# Antibody variants against ribosomal protein eL18

Our target was large ribosomal subunit protein eL18 from Methanocaldococcus jannaschii.

Target sequence (residues unprefixed): MAKKITATNPRLVKLIEILKQESYKNQAKIWKDIARRLAKPRRRRAEVNLSKINRYTKEGDVVLVPGKVLGAGKLEHKVVVAAFAFSETAKKLIKEAGGEAITIEELIKRNPKGSNVKIMA

Starting antibody Fv (chains H: and L:, each numbered sequentially): VH: QVQLQQSGPRLVRPSQTLSLTCAISGDSITNSSNGWSWIRQSPSRGLEWLGRTYFVIYWLNDYAVSVKSRITVNPDTSRNQFTLQLNSVTPEDTALYYCAREDLADLPMYFDYWGQGTLVTVSS VL: QSALTQPASVSGSPGQSITISCTGTSSKVENLLYLSWYQQHPDKAPKVLLYDVSTRASGVSSRFSGSKSGNTASLTISGLQAEDQADYHCSSYTGDGQWVFGGGTKLTVL

The two are predicted to dock like this:
């Protein structure tokens, strides 16, 4: 029986591989942890609503969701939210709060060591 | 609004290299949520995916098995465009060539925006 | 010859419903992963109608619906209109990371 090489998004497959490499290169265990969390089956990956982000962050925080950010609830302060994916509603509401919705790829470019990043799942 | 605008020569001689360019507006080529593909169409083979380039911290490529030995897809971030090079062409490479954006933001994947198409004839 | 098989043509009259099939004939496509449908009018680029079997792309009429049973997906167009006359292509993603398209179906509205 031939082994299935990819049943998923090539972006996700490569992101997981590269995060492991970047964790070693930058001596930053956060990227290996995020890679492990993203490698879970889709049903077990994080799905985080804006209400949870609102409850557990303060203005100026940087949050990393190893999964998808959904638009339920409200966000009442400026937060930089990094995730693999966002609903369109989530992107809109984060921007309206004065924050940013960015990819995990962009976060690691800005912050290779992953310092001062709050992981939320 | 996302638009893909194609350019390039429409006639290529056998054994030469076919080169086409796709300029992107309304999106950034470095947006990791998207991939950038070339697809061609001919009466005998229909639509045929050729390959893609995409950016996941680094630039990556995937190519169709049928053309893997002859194809290169290159991003040009300064001009927000990507190119197709297909080497050693034969008349069987005569086709209508499209560039297309592939949605990689989440599952499921599909091609949401297409260029206008470029008919390339390979003939002496 | 594509591993996704479509009928070469179908026809229907205005107001009727028609169905276009797409069958995965090899182990690489039999699961119809990320099965999508594209509409293509003459001299125009394809435009996505449905993705992941049944999800309509933005702005696509609810007259277009999709389903899957076994290794066969179906595009159904209800309330057929003259502007539905076009070519229709299915696509699927293989387990080894390739996109495959069906051979296409020409829909004629009588």
């Amino acid at each position: 029986m031939a082994k299935k090489i990819t049943a998923t998004n090539p972006r996700l497959v490569k992101l997981i591989e590269i995060l492991k490499q970047e964790s070693y290169k930058n001596q930053a265990k956060i990227w290996k942890d995020i890679a492990r969390r993203l490698a879970k089956p889709r049903r077990r990956r994080a799905e985080v609503n804006l209400s949870k982000i609102n409850r557990y962050t303060k203005e100026g925080d940087v949050v990393l969701v190893p999964g998808k950010v959904l638009g339920a609830g409200k966000l009442e302060h400026k937060v930089v939210v990094a995730a693999f994916a966002f609903s369109e509603t989530a992107k809109k509401l984060i921007k309206e709060a004065g924050g940013e919705a960015i990819t995990i790829e962009e976060l690691i470019k800005r912050n290779p060591k992953g310092s001062n990043v709050k992981i939320m799942a | 609004q996302v638009q893909l605008q194609q350019s390039g020569p429409r006639l290529v001689r056998p054994s030469q290299t076919l080169s086409l360019t796709c300029a992107i507006s309304g999106d950034s080529i470095t947006n990791s949520s998207n991939g950038w593909s070339w697809i061609r169409q001919s009466p005998s083979r229909g639509l045929e995916w050729l390959g893609r380039t995409y950016f996941v911290i680094y630039w990556l490529n995937d190519y169709a098995v049928s053309v893997k030995s002859r194809i290169t897809v290159n991003p040009d971030t300064s001009r927000n465009q990507f190119t197709l090079q297909l080497n050693s062409v034969t008349p069987e490479d005569t086709a209508l060539y499209y560039c297309a954006r592939e949605d990689l933001a989440d599952l499921p994947m599909y091609f949401d925006y297409w260029g206008q198409g470029t008919l390339v004839t390979v003939s002496s | 010859q594509s591993a996704l098989t479509q009928p070469a043509s179908v026809s229907g009259s205005p107001g009727q419903s028609i169905t276009i099939s797409c069958t995965g004939t090899s182990s690489k496509v039999e699961n119809l992963l990320y099965l999508s449908w594209y509409q293509q009018h003459p001299d125009k680029a394809p435009k996505v109608l449905l993705y992941d079997v049944s999800t309509r792309a933005s702005g696509v009429s609810s007259r277009f619906s999709g389903s899957k049973s076994g290794n066969t997906a179906s595009l159904t167009i209800s309330g057929l209109q003259a502007e539905d006359q076009a070519d229709y292509h299915c696509s699927s993603y293989t387990g080894d990371g390739q996109w495959v398209f069906g051979g296409g179906t020409k829909l004629t509205v009588l």

Every structure and outcome here was computed, and none was measured.

## Round 1

All told, the H:S33→W/H:D106→W variant probably had weaker predicted binding than the start, which remained our reference. In CDR-H1, H:W33 hydrogen-bonded to the target's F84 backbone. In CDR-H3, H:W106 made broad contact but gave up the aspartate's salt bridges to R42 and K68. Perhaps added bulk could not replace charge pairing.

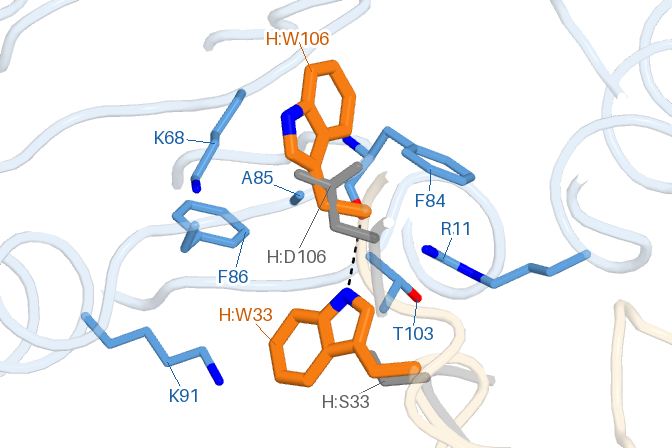
H:D106→W/H:S33→W near K68, F84 and T103, with old side chains gray, new ones orange and target residues blue. These views use one predicted model apiece and draw its polar contacts as dashes; the text follows the consensus of the predictions, so the two can differ.

## Round 2

When H:Y54→W/H:A105→S/L:K28→D/L:G95→S was introduced, the computed verdict was essentially no change, and we kept the reference. H:W54 added R11 to its contacts with P10 and K14, while H:S105 preserved a backbone hydrogen bond to R11. L:S95 gained backbone bonds to T6 and A7, and L:D28 had no steady partner. Meanwhile, H:V56 lost R11 and K14, possibly offsetting those gains.

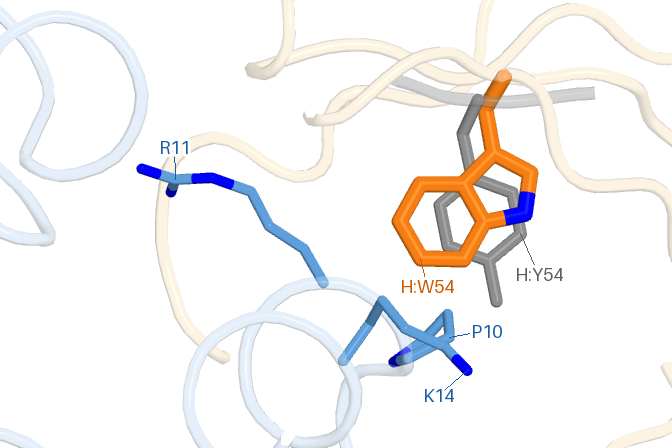
H:Y54→W beside target residues P10, R11 and K14.

## Round 3

In the H:Y54→W/H:L60→Y variant, the modelled bond with the target was probably weaker than in the reference. Both mutations lay in CDR-H2: the tryptophan again reached R11, and the tyrosine rested on K14 as leucine had. Elsewhere, H:S32 lost R11 and E105, so the larger rings may have shifted the neighbouring loop.

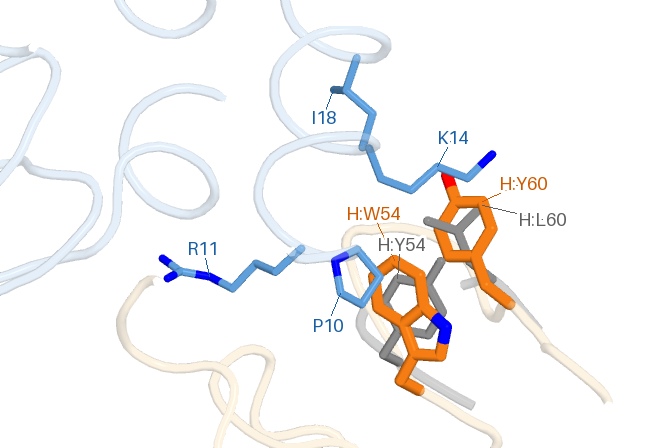
H:Y54→W/H:L60→Y with target residues P10, R11, K14 and I18.

## Round 4

Following H:Y54→L/H:D106→G/H:L107→E/L:N31→I, predicted affinity decreased. Glycine removed the salt bridges to R42 and K68, while H:E107 paired with R45 but lost leucine's contact with N9. H:L54 traded K14 for R11, and L:I31 only grazed I5. The new charge pair apparently could not make up for the combined losses.

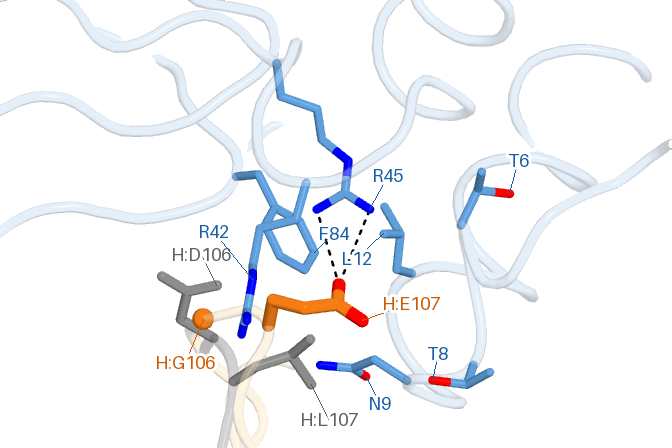
H:L107→E/H:D106→G near target residues N9, R42 and R45.

## Round 5

With H:S33→E/H:R52→L/H:V56→E/L:G95→N, the binder was expected to bind far less avidly. It could not be placed reliably, leaving us only the old contacts. H:R52 had rested on P10, and H:V56 among R11, K14, L15 and I18, while the other two positions were peripheral. Pushing a charge against hydrophobic L15 and I18 was one plausible cost.

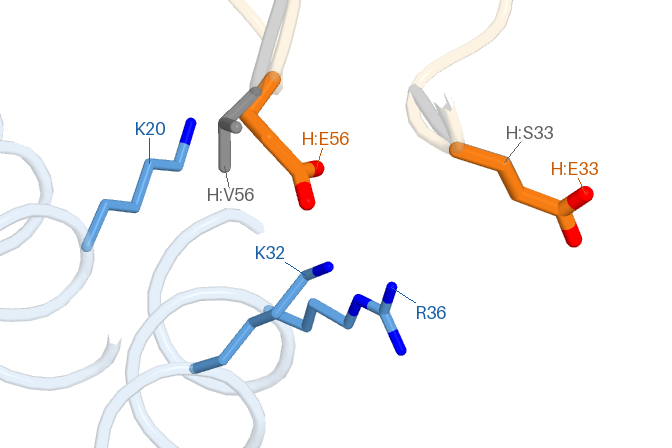
H:V56→E/H:S33→E, with the old binder overlaid on the new pose and target residues K20, K32 and R36 drawn.

## Round 6

Incorporating H:V56→I boosted predicted affinity, and this variant became the reference. Here we could credit a single mutation. Isoleucine kept R11 and I18 and reached E105, though it no longer met K14 or L15. H:S32 gained a hydrogen bond to E105, while H:Y58 lost one to E22. One extra carbon may have filled the space between the target's helices better.

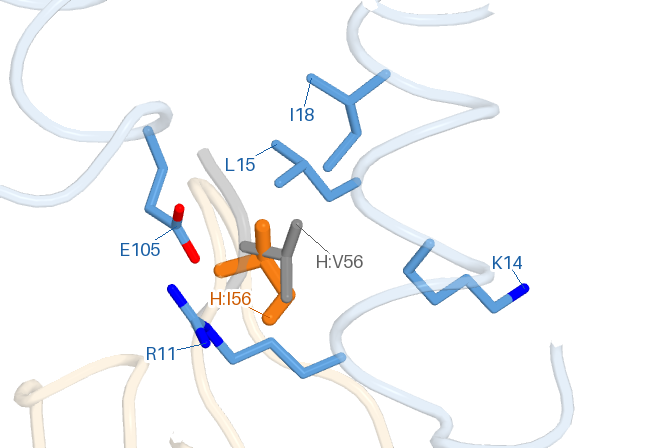
H:V56→I among target residues R11, K14, L15, I18 and E105.

## Round 7

All told, the H:I57→Y/H:A105→I variant was predicted to bind far more weakly, and no dependable pose emerged. H:I57 had leaned on I18, and the H:A105 backbone had bonded to R11. Either larger side chain might have crowded a close fit.

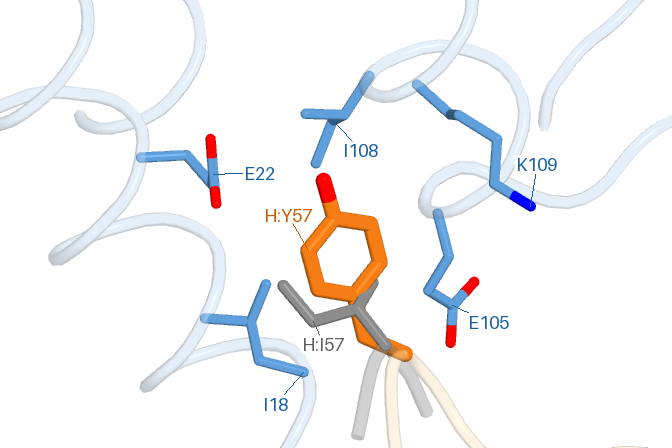
H:I57→Y with target residues I18, E22, E105 and I108.

## Round 8

When H:I56→N/H:I57→M was introduced, the computed verdict was severe impairment, with the binder's placement uncertain. Both isoleucines had touched I18, and H:I56 also R11 and E105. Polar asparagine plausibly suited this patch as poorly as glutamate, although the flexible methionine may have contributed.

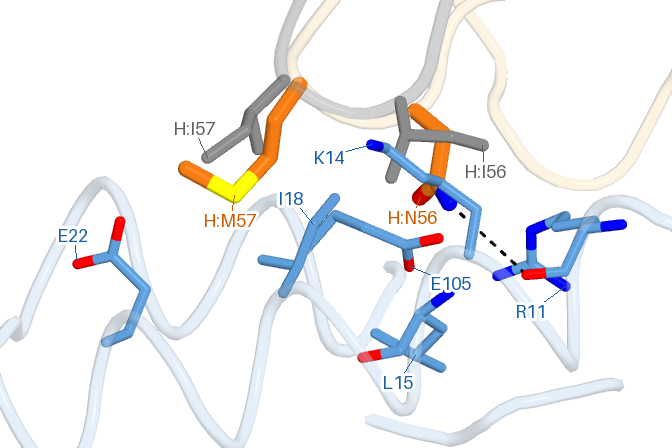
H:I56→N/H:I57→M with target residues R11, L15, I18 and E105.

## Round 9

In the H:M109→V/L:L32→I variant, the modelled bond was stronger than in the reference, so we carried both mutations forward. The shorter valine in CDR-H3 kept N9 but let go of P10, and neither residue at L:32 made steady contact. Farther away, H:Y54 regained K14, H:I57 met E22 and H:Y58 hydrogen-bonded to Q21. The benefit may therefore have come indirectly, through how the loops settled.

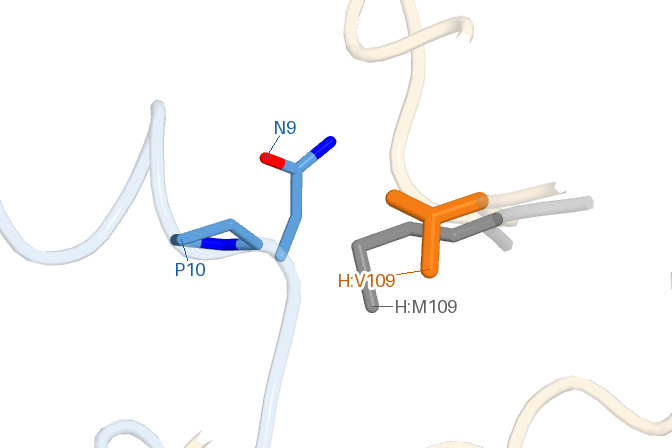
H:M109→V beside target residues N9 and P10.

## Round 10

Following L:G97→R, predicted affinity was roughly maintained, and the reference stood. Neither glycine nor arginine at this CDR-L3 position engaged the target consistently, which may be why so large a chemical change mattered so little.

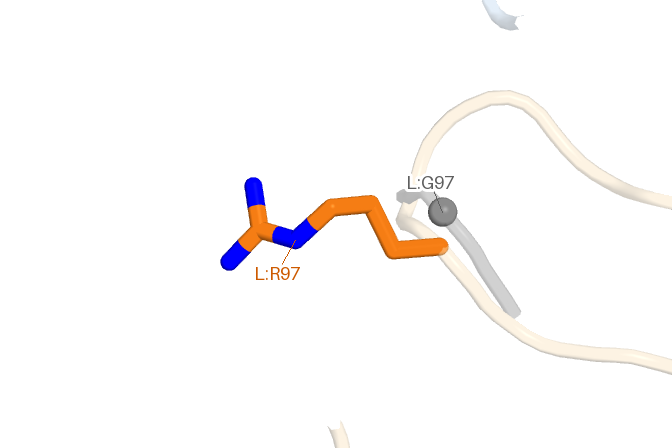
L:G97→R, with no target residue near enough to draw.

## Round 11

With L:N31→W/L:L33→R/L:D52→Y/L:G95→W, the binder was expected to bind less avidly. L:W95 spread across K3, I5, T6 and A7, and L:W31 brushed K3. However, L:R33 and L:Y52 lost their predecessors' faint contacts with T8 and R42, and CDR-H3 lost packing against K68 and F84. Covering the target's N-terminus may have come at the heavy chain's expense.

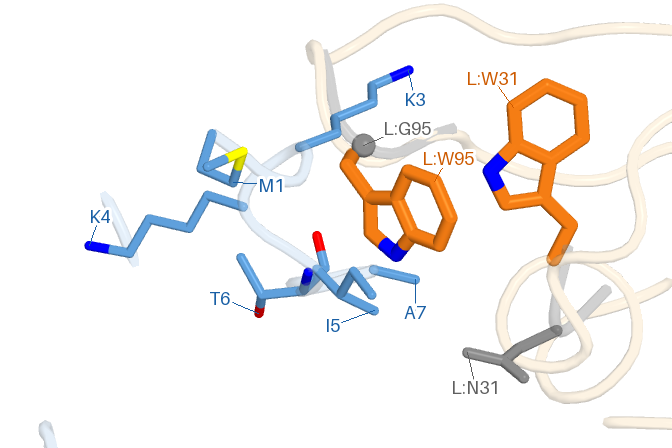
L:G95→W/L:N31→W near target residues K3, I5, T6 and A7.

## Round 12

Incorporating H:S33→E/H:L60→F/L:G95→S/L:G97→R slightly boosted predicted affinity, and all four entered the reference. H:F60 kept K14 and extended to I18, while H:I56 picked up K14 and L15. H:E33 settled against T103, L:S95 skimmed I5 through A7, and L:R97 found no steady partner. Fuller coverage of the helix was a reasonable explanation, but the phenylalanine was never tested alone.

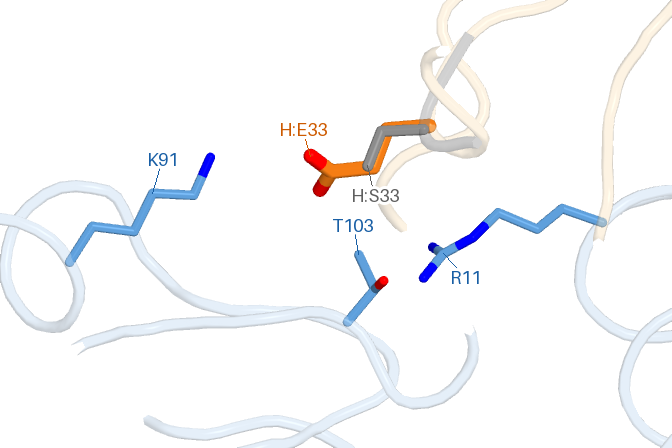
H:S33→E near target residues R11, K91 and T103.

## Round 13

All told, the L:S95→V variant was predicted to bind much like the reference and was not kept. Valine turned glancing contacts into packing against T6 and A7. Elsewhere, L:E30 gained a salt bridge to K4 as L:D52 lost one to R42, suggesting an even trade.

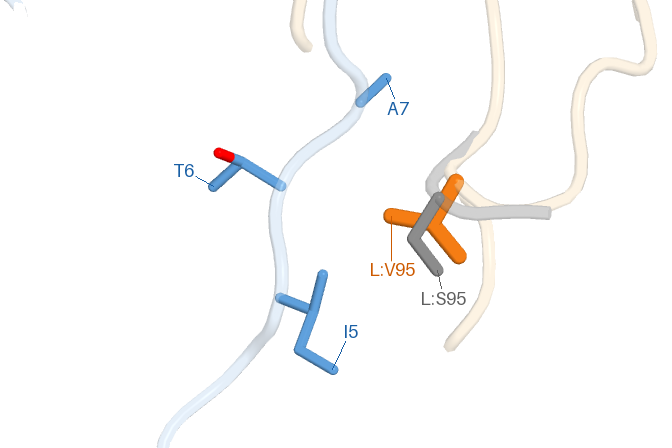
L:S95→V beside target residues I5, T6 and A7.

## Round 14

When H:R52→I/H:Y58→K was introduced, the computed verdict was severe impairment, without a trustworthy pose. In the reference, H:R52 touched P10, while H:Y58 lay against I18 and hydrogen-bonded to E22. You might have expected lysine to suit E22, but losing the ring, or the arginine's reach, may have mattered more.

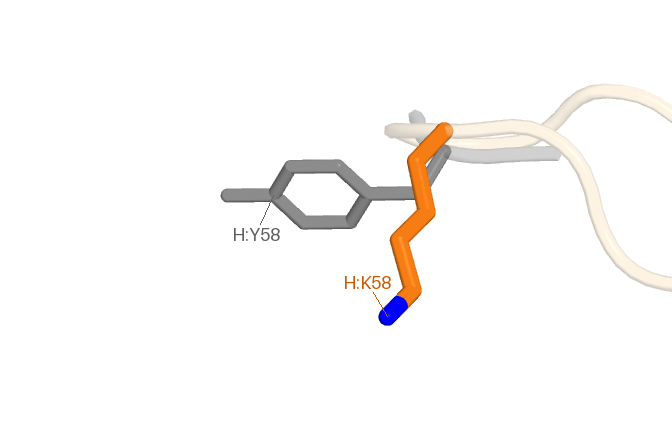
H:Y58→K, with the old binder overlaid on the new pose and no target residue near enough to draw.

## Round 15

Following H:I56→V/H:F60→Y/L:L33→D/L:Y93→I, predicted affinity was about maintained, so the reference stayed. H:V56 and H:Y60 preserved their predecessors' contacts, and L:D33 had no stable partner. L:I93 kept T8 but lost A7 and P10, while L:R97 gained a hydrogen bond to the A7 backbone. Isoleucine's earlier advantage at H:56 was evidently either masked or smaller in this setting.

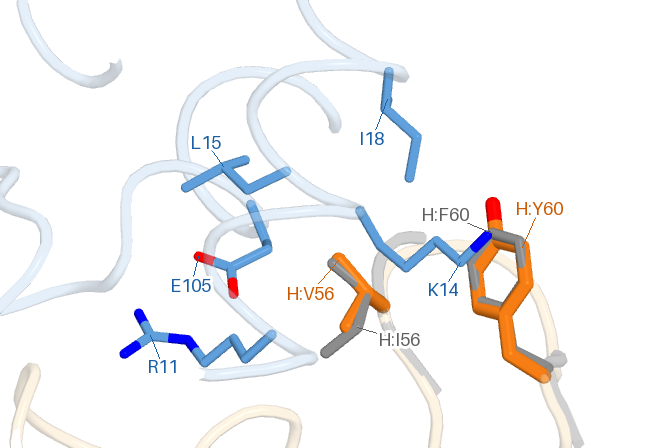
H:I56→V/H:F60→Y among target residues R11, K14, L15, I18 and E105.

## Round 16

With L:Y34→M, the binder was expected to bind much as before, and we retained the tyrosine. This CDR-L1 position exchanged contact with A7 for T8, suggesting that the target's loop did not require a ring here.

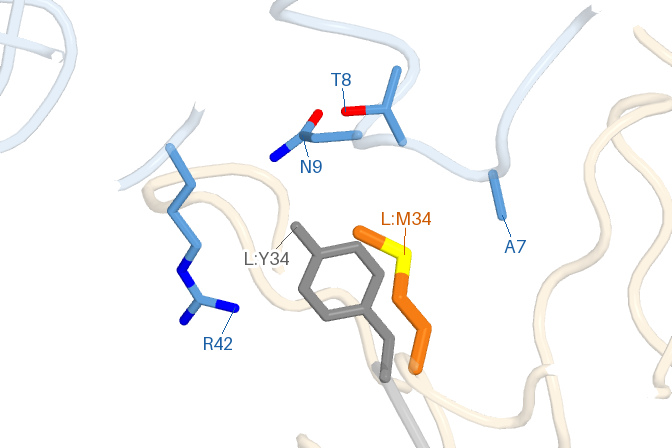
L:Y34→M near target residues A7, T8, N9 and R42.

## Round 17

Incorporating H:D106→Q/L:S95→Y reduced predicted affinity. Glutamine kept the backbone bond to N9 and added a bond to the F86 backbone, but met K68 with a hydrogen bond instead of a salt bridge. L:Y95 lay against K4 and T8, and H:L104 lost its backbone bond to R11. The missing negative charge was again a likely cost.

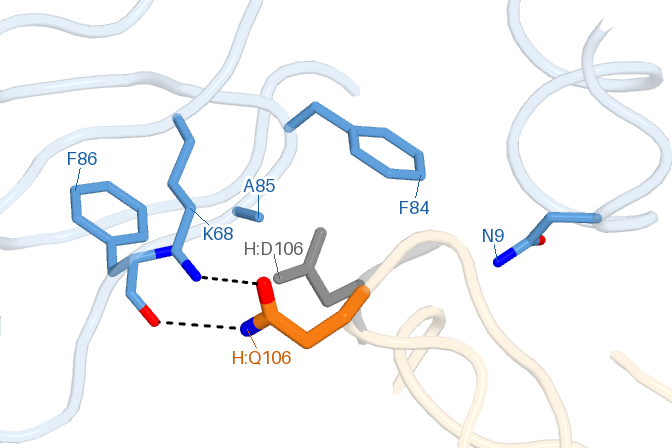
H:D106→Q with target residues N9, K68, A85 and F86.

## What the predictions favored

The best design came from round 12, and its predicted binding was far better than the start's. It carried H:S33→E/H:V56→I/H:L60→F/H:M109→V/L:L32→I/L:G95→S/L:G97→R.

Final sequence: VH: QVQLQQSGPRLVRPSQTLSLTCAISGDSITNSENGWSWIRQSPSRGLEWLGRTYFIIYWFNDYAVSVKSRITVNPDTSRNQFTLQLNSVTPEDTALYYCAREDLADLPVYFDYWGQGTLVTVSS VL: QSALTQPASVSGSPGQSITISCTGTSSKVENILYLSWYQQHPDKAPKVLLYDVSTRASGVSSRFSGSKSGNTASLTISGLQAEDQADYHCSSYTSDRQWVFGGGTKLTVL

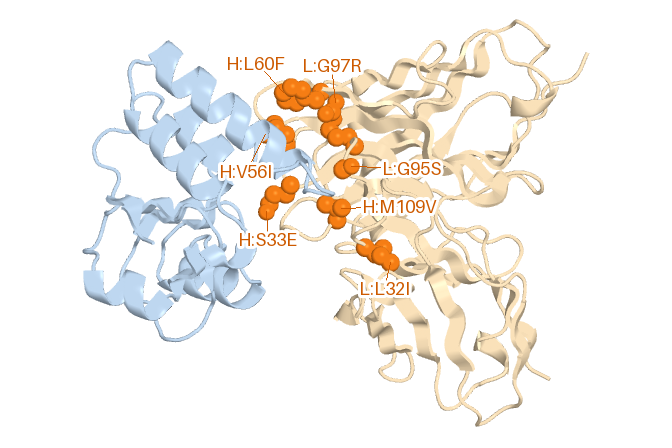
The final complex, with the target pale blue, the binder pale orange and side chains differing from the start as orange spheres.

So what did this target want? Along the helix bearing K14, L15 and I18, the predictions favored a hydrophobic CDR-H2. That meant branched side chains at H:56 and H:57, preferably isoleucine, and H:Y58 reaching both I18 and E22. The best design also placed phenylalanine at H:60.

In CDR-H3, they favored backbone hydrogen bonds from H:104 through H:106 to N9 and R11, with aspartate at H:106 facing K68. Nonpolar H:L107 lay against R42, R45 and F84, and compact H:V109 against N9. The light chain tolerated more variety, and extra contact with the target's N-terminus brought no clear reward.

The predictions argued against polar residues at H:56, removing the charge at H:106, and replacing H:R52 or H:I57. Those changes always came with other mutations, so each warning remained an inference from a recurring pattern.